# Mutations in a minibinder against V-type ATP synthase subunit F

The starting design is a 92-residue minibinder that sets three helices against its target, V-type ATP synthase subunit F from Candidatus Desantisbacteria. All structures and binding outcomes here are computed predictions, not laboratory measurements.

Target sequence: MNKVAVIGVESSVLVFKFLNVDVFPVKDARGCVEVLRKIIGKYSIIFIDELFIDEASSLISESDRDIAMTIIPLPLQGRSSGNAVKRIKDFIRKAMGISVS

Starting design: SKKEVKKMVDEFKKKKDDLLEAHEKVKQLLRRRRRGDRSVTSDDIEEAFERFLERFISFESPVKFINGVPKSDDGVDDKEFLEALKEELKEN

Here is the predicted structure of the unmutated complex.
Amino acid sequence: MNKVAVIGVESSVLVFKFLNVDVFPVKDARGCVEVLRKIIGKYSIIFIDELFIDEASSLISESDRDIAMTIIPLPLQGRSSGNAVKRIKDFIRKAMGISVS
Amino acid sequence: SKKEVKKMVDEFKKKKDDLLEAHEKVKQLLRRRRRGDRSVTSDDIEEAFERFLERFISFESPVKFINGVPKSDDGVDDKEFLEALKEELKEN
């Protein structure tokens, strides 16, 4: 079983099949949320198209309480906005705070 | 050429595996610290985070290239983040 998954528009995610990454093609942000709800907790890392991050924000926030897995946005269709790095930094800060408390 | 494409795919796969390994190390150290393992130092955690972030940036680069996303100066922001992380780890 692969430990990494990617959710995105089909043409933008096909290359990941060559990387032993489970690929979940979707047509839009609603489809992304539907898939994410089904697979959350089954992978160590889940990549999603960063254009879908706003729609998925509540599920992403729920996942932040579990250090066993990380959801990371990728710039699959557009300019990098730095959201992935910011989210990784925010997740790590939160995990460190939980560890101290 | 097909040989060049295969080489790129093999490098990309290695970057994915390196990222996953670095992620597992961060999780291992955080889990041990949460359980009270005092042998896990702030330096250990800082090093694991630096490696994870470096591996992510390395992995993201071919994603941007393959999907036609222009490379940006995202790396400049990483120095500021690493310094901030070091400061927070000193508090712990």
């Amino acid at each position: 079983m692969n430990k990494v998954a990617v959710i995105g528009v089909e043409s933008s995610v096909l290359v990941f099949k060559f990387l032993n990454v489970d690929v979940f093609p979707v047509k839009d942000a609603r489809g992304c949320v539907e898939v994410l709800r089904k697979i959350i907790g089954k992978y160590s890392i889940i990549f999603i198209d960063e254009l879908f991050i706003d729609e998925a924000s509540s599920l992403i926030s729920e996942s932040d309480r579990d250090i066993a897995m990380t959801i990371i946005p990728l710039p699959l269709q557009g300019r990098s906005s730095g959201n992935a790095v910011k989210r990784i930094k925010d997740f790590i800060r939160k995990a460190m705070g939980i560890s101290v408390s | 050429s097909k040989k060049e494409v295969k080489k790129m795919v093999d490098e990309f796969k290695k970057k994915k595996d390196d990222l996953l390994e670095a992620h597992e190390k961060v999780k291992q150290l955080l889990r041990r610290r949460r359980r009270g393992d005092r042998s896990v130092t702030s330096d250990d955690i800082e090093e694991a985070f630096e490696r994870f972030l470096e591996r992510f940036i390395s992995f993201e680069s071919p994603v941007k290239f393959i999907n036609g996303v222009p490379k940006s100066d995202d790396g400049v922001d990483d120095k500021e983040f690493l310094e901030a992380l070091k400061e927070e780890l000193k508090e712990n």

Binder helix 1 runs from target V15 and L19, across the strands bearing I45, F47 and T70, to the loop at I67. Helix 2 lays phenylalanines on a hydrophobic surface that includes target I72, L74, I88 and I92, and helix 3 reaches target K89 and M96. Each variant is made from, and compared with, the working design, which is the best so far and initially the starting design.

1. D78L reduces predicted binding. The aspartate in helix 3 lies just within reach of target V85 and K89, whereas leucine makes no lasting contact. Losing a negative charge near that lysine may account for the drop.

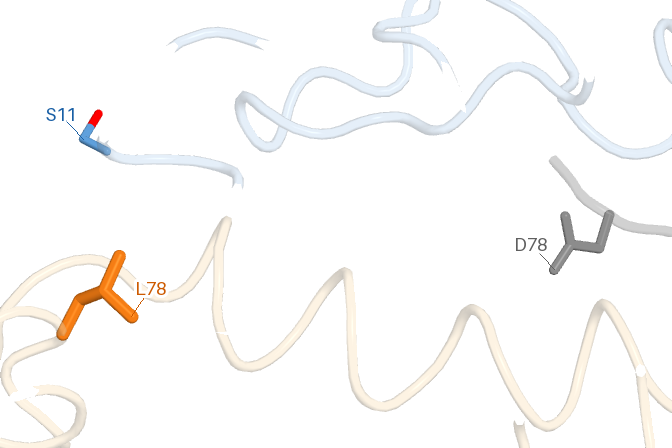
D78L near target S11, with the old binder overlaid on the new pose, the old side chain gray, the new one orange and the target blue. Only one of the repeated predictions is pictured each time, with dashes for its possible hydrogen bonds; some don't hold up in repeat predictions, and the text doesn't count them.

2. With E24I, I45V and P70A, computed binding goes down sharply. Originally, binder E24 hydrogen-bonds to target S44, binder I45 rests on target M96, and binder P70 grazes target R79. Isoleucine cannot supply that hydrogen bond, but the variant cannot be placed reliably and the cause is not isolated.

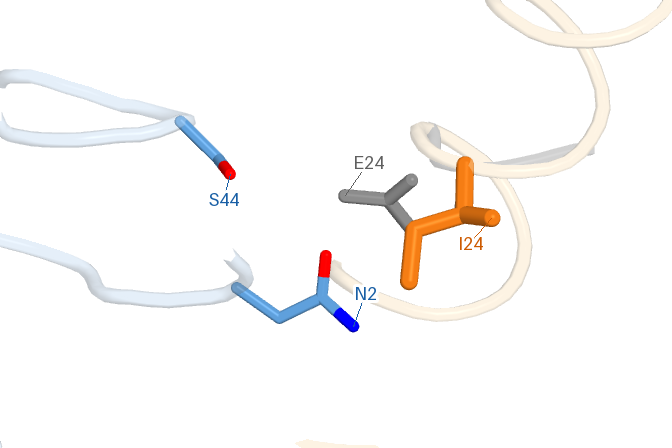
E24I with target N2 and S44.

3. R31K, F81L and L85Y are predicted to weaken binding. Lysine only brushes target I67, where arginine sat closely, and the two new helix 3 residues lose touch with target K89 and I92. Binder E24 also loses its hydrogen bond to target S44. Any of these losses could contribute.

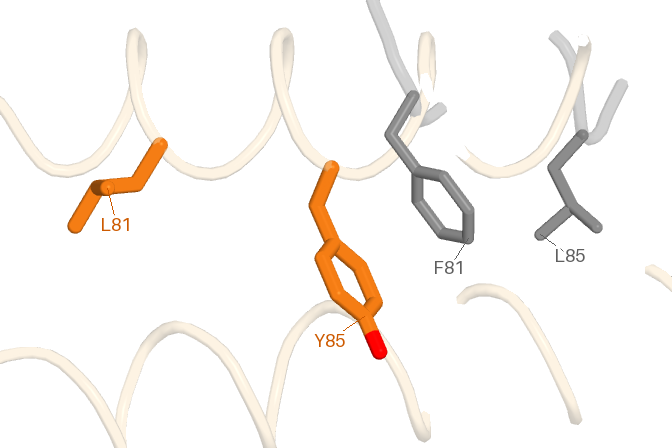
L85Y and F81L, with the old binder overlaid on the new pose.

4. I45V leaves predicted binding essentially unchanged and is not kept. The shorter side chain lets go of target M96, while binder L30 picks up target I67. The loss in variant 2 therefore probably arises from its other mutations or from the combination.

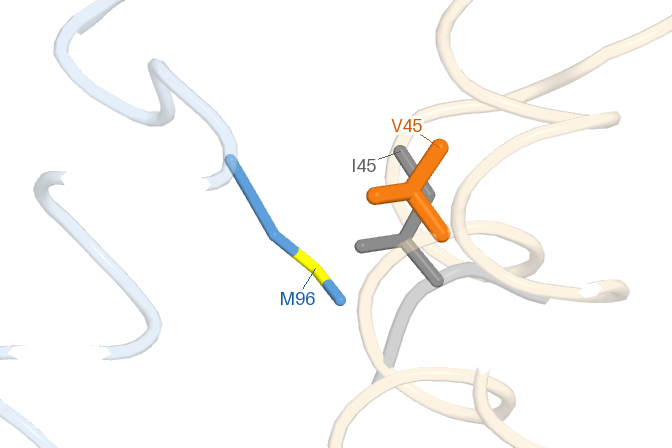
I45V with target M96.

5. L20S, F49E and F81E lower predicted affinity. Serine retains only faint contacts where leucine covered target K3 and V4. Binder residue 49 moves from target I92 to M96, residue 81 leaves target K89, and the binder's E24 hydrogen bond disappears. Exchanging three hydrophobic side chains for polar ones plausibly buries less nonpolar surface.

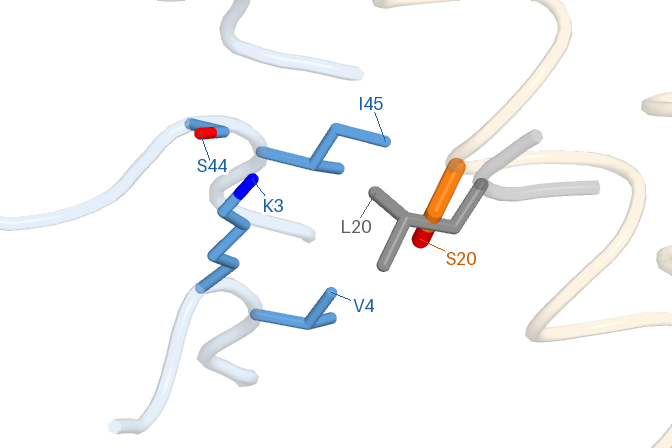
L20S with target K3, V4, S44 and I45.

6. After S61N, computed binding holds about level, and the mutation is not adopted. Neither side chain engages the target consistently, which may explain the tolerance. New contacts from binder H23 to target M69 and binder F49 to target I88 bring no clear benefit.

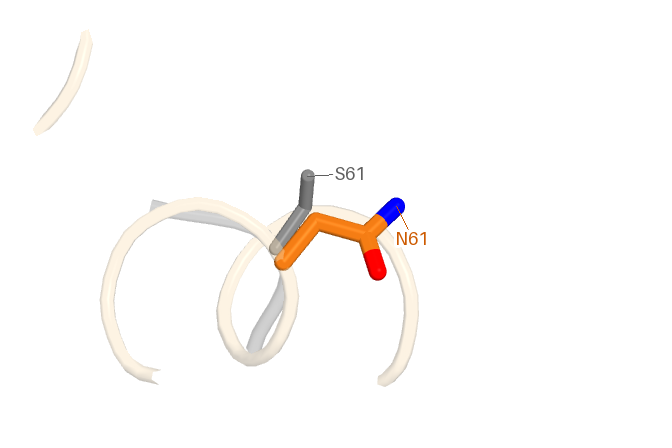
S61N on the binder.

7. L53D greatly reduces predicted binding. The leucine in helix 2 makes only glancing contact with target V85 and K89, yet the variant has no dependable placement. Those contacts do not explain so large an effect; a charge beside the helix's hydrophobic face may disturb the interface or the binder's fold.

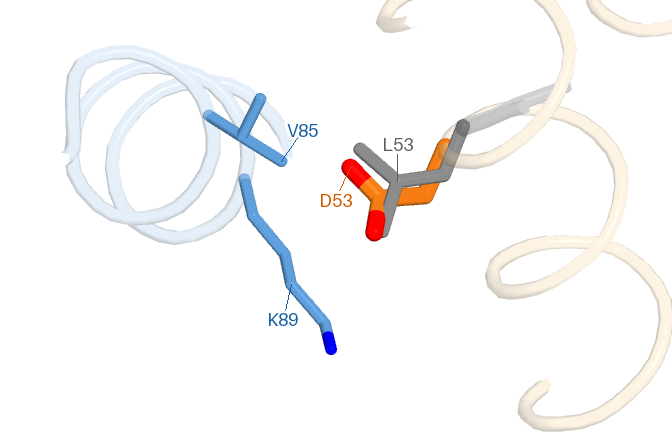
L53D with target V85 and K89.

8. With H23L, V63I and V69A, predicted affinity falls. Binder H23 lies against target S44, I45 and T70 and hydrogen-bonds to the threonine; leucine keeps only target I45, and the binder shifts. Binder I63 adds target L74 and L76 to its F16 contact, while binder A69 largely withdraws from target G78 and R79. The added hydrophobic contacts apparently do not offset the losses.

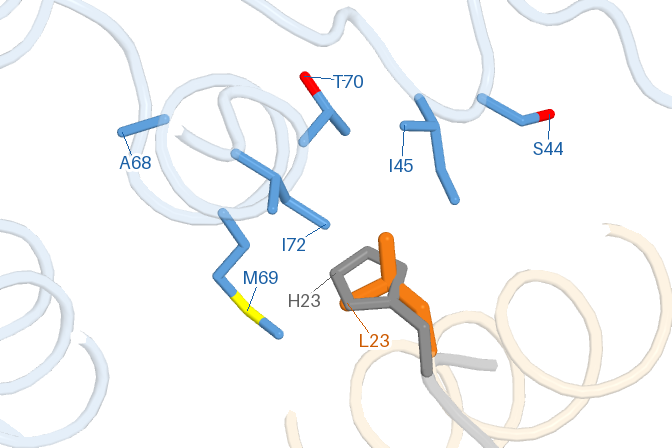
H23L with target S44, I45, M69 and T70.

9. V9A, E60D and F81W are predicted to weaken binding severely. The original residues meet target F18 and L19 lightly, P75, and K89, respectively. Two side chains shorten and one grows, but the resulting complex is too uncertain to show which change matters.

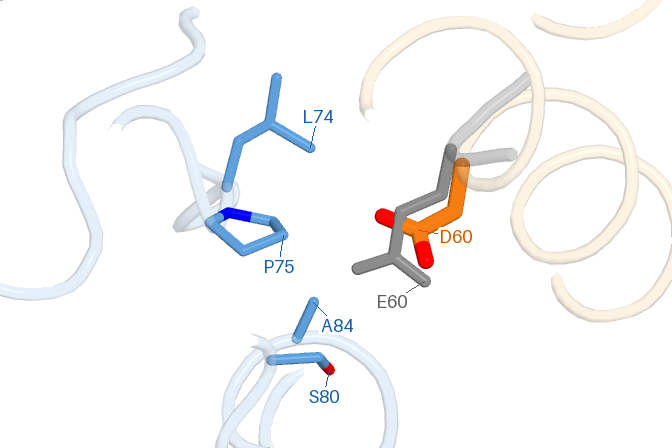
E60D with target L74, P75, S80 and A84.

10. F49I, F56A and E88Y send computed binding far down, leaving no trustworthy placement. Binder F49 contacts target I92, and binder E88 has no stable partner. Binder F56 nestles among target I72, L74, A84 and I88, so removing its ring is a likely cause, though it is not tested alone.

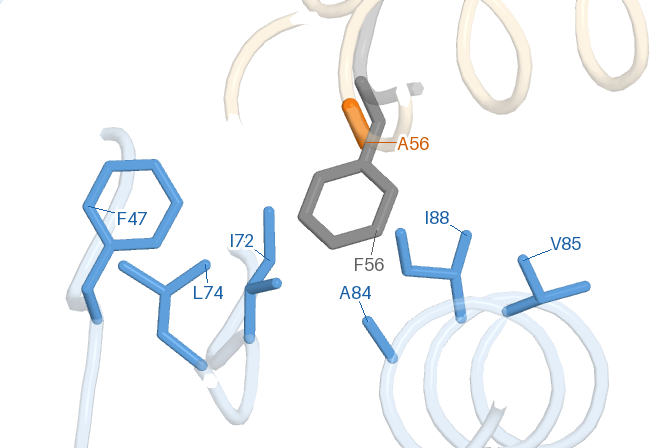
F56A with target I72, L74, A84 and I88.

11. V9T lowers predicted affinity. Valine skims target F18 and L19, and threonine settles more closely on F18. The contacts do not explain the decline, although a hydroxyl may suit this nonpolar patch less well than a methyl group.

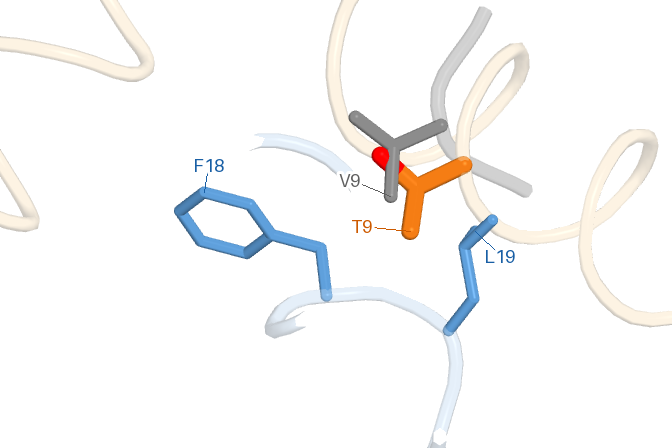
V9T with target F18 and L19.

12. With H23L alone, predicted binding is greatly reduced, and the binder's position becomes uncertain. Leucine cannot reproduce the histidine's hydrogen bond to target T70, suggesting that this site favors a polar ring. The milder loss in variant 8 may reflect compensation by its other mutations in the shifted pose.

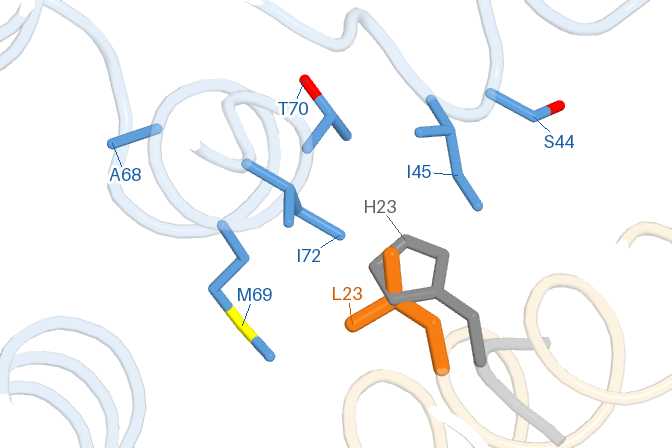
H23L with target S44, I45, A68 and T70.

13. K13F makes predicted affinity fall steeply. Lysine lies along target L19, while the phenylalanine variant yields no reliable complex. A rigid ring may fit poorly where a flexible chain is accommodated, even beside a hydrophobic partner.

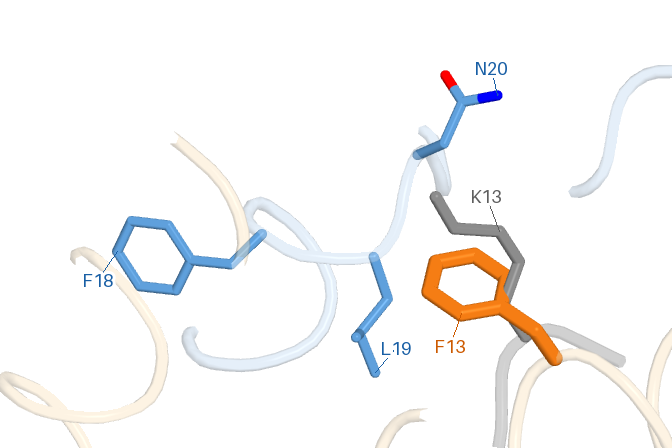
K13F with target F18, L19 and N20.

14. F12I, R31I and L85F leave computed binding about the same and are not carried forward. Binder I12 keeps target L19 but gives up V15, which binder L89 and, lightly, F85 now reach. Binder I31 still meets target I67, suggesting that this contact needs no charge. Helix 2 gains contacts while binder K27 loses its hydrogen bond to target A68, so the effects may cancel.

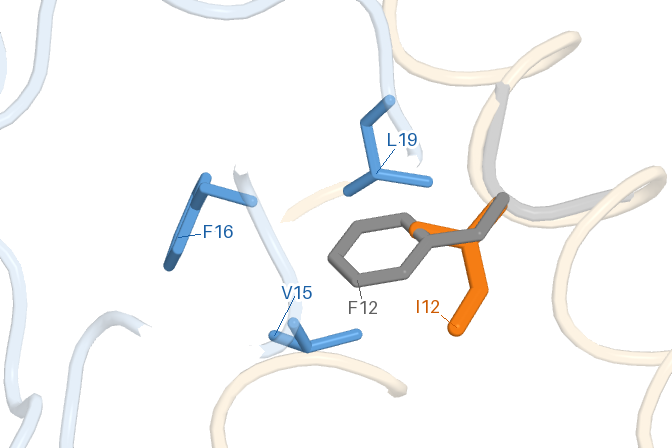
F12I with target V15, F16 and L19.

15. K27N is predicted to weaken binding. Lysine lies across target I67 and A68 and hydrogen-bonds to target S44 and the A68 backbone. Asparagine, probably too short, keeps none of this, and the binder's E24 hydrogen bond also goes. A new salt bridge from binder R34 to target D66 does not make up the difference.

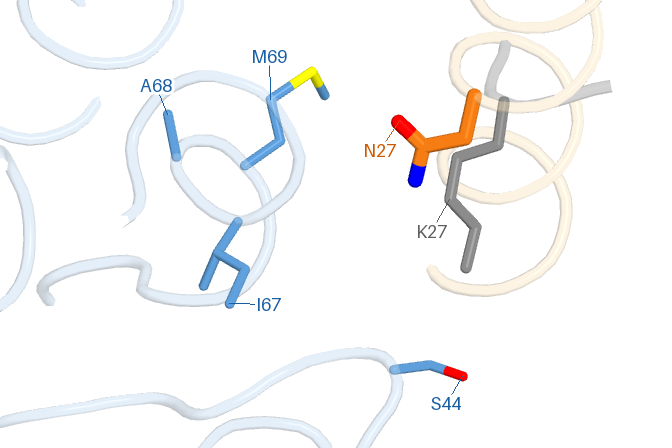
K27N with target S44, I67, A68 and M69.

16. With L20F, L53Y and P70L, computed binding drops heavily. Binder L20 originally fits against target K3 and V4, while the other two positions are marginal. All three side chains grow, so crowding is plausible, but the modelled complex is too doubtful to confirm it.

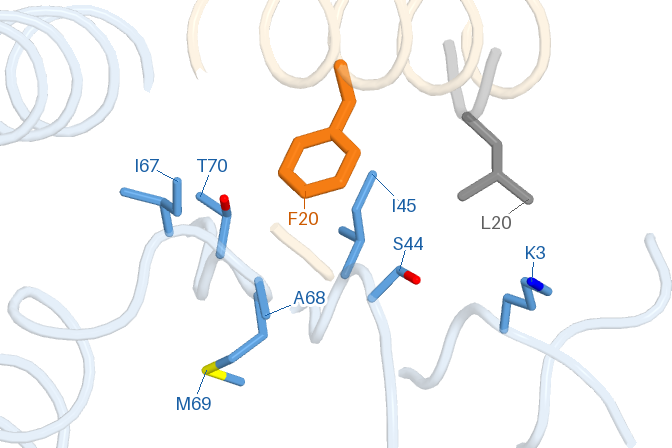
L20F with target K3, S44, I45 and T70, the variant overlaid on the earlier design's pose.

17. K13A, F49Y and N67Y improve predicted binding, and all three enter the working design. Binder A13 and Y49 preserve the contacts with target L19 and I92. Where asparagine reached only target L76, binder Y67 also covers target S12, V15 and F16 and hydrogen-bonds to the S12 backbone. A ring with a polar tip suits such a site and is the likeliest source of the gain, although no variant isolates it.

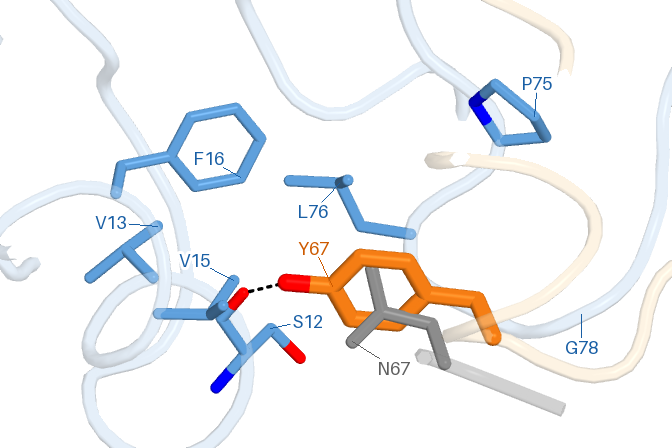
N67Y with target S12, V15, F16 and L76.

18. After L53D, F56H and F59P, predicted affinity falls sharply, with no credible placement. In the working design, these positions together cover target F47, I72, L74, A84 and I88. Aspartate and histidine bring polarity to that hydrophobic surface, and proline can break the helix. Given variant 7, L53D alone might suffice for the loss.

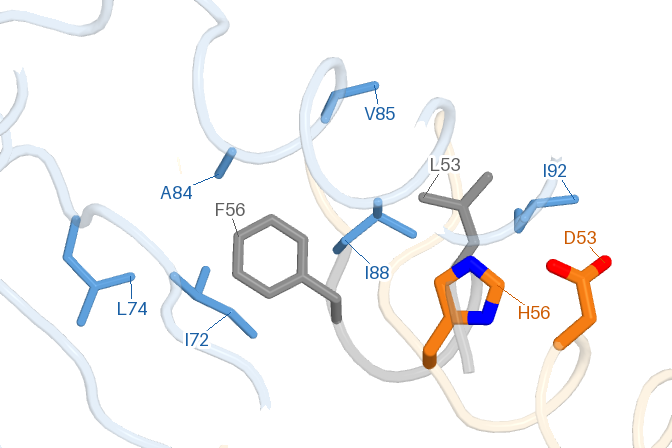
F56H and L53D with target I72, L74, A84 and I88, the variant overlaid on the earlier design's pose.

19. E46L is predicted to strengthen binding and joins the working design. Glutamate has no persistent target contact, whereas leucine lightly meets target I92 and M96, and binder R31 and R34 gain contact with target I67. A nonpolar side chain probably suits this hydrophobic edge better, though such light contact may not be the whole explanation.

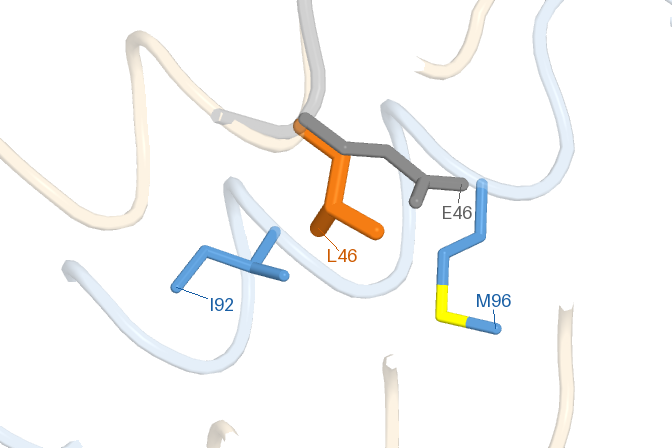
E46L with target I92 and M96.

The best design overall carries K13A, E46L, F49Y and N67Y. Its predicted binding is much improved over the start, and its interface is modelled with confidence.

Final design: SKKEVKKMVDEFAKKKDDLLEAHEKVKQLLRRRRRGDRSVTSDDILEAYERFLERFISFESPVKFIYGVPKSDDGVDDKEFLEALKEELKEN

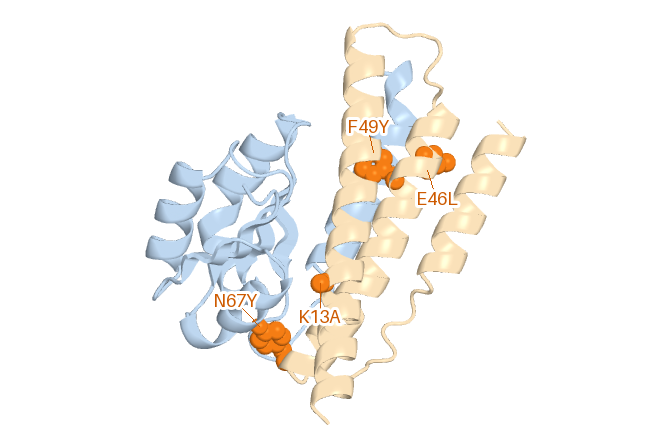
The final complex, with the target pale blue, the binder pale orange and side chains that differ from the start as orange spheres.

Against this target, the predictions favor a hydrophobic, largely aromatic face on binder helix 2. Binder F52, L53, F56 and F59 cover the surface around target F47, I72, L74 and I88, and binder L46 and Y49 extend it toward target I92. At the other end, a tyrosine at binder position 67 can both contact target F16 and L76 and hydrogen-bond to the S12 backbone, though its benefit is seen only alongside K13A and F49Y.

On helix 1, the predictions favor polar side chains with enough reach: histidine at 23 for target T70, and lysine at 27 for target S44 and A68. They also favor aspartate at 78 in helix 3, which forms a salt bridge with target K89 in the final model. Binder positions 45 and 61 tolerate the conservative changes tried. The predictions disfavor aspartate at binder position 53, phenylalanine at 13, threonine at 9 and loss of the hydrogen bonds at 23 or 27. On the less direct evidence of combined mutations, they also disfavor replacing the interface phenylalanines of helix 2 with small or charged residues.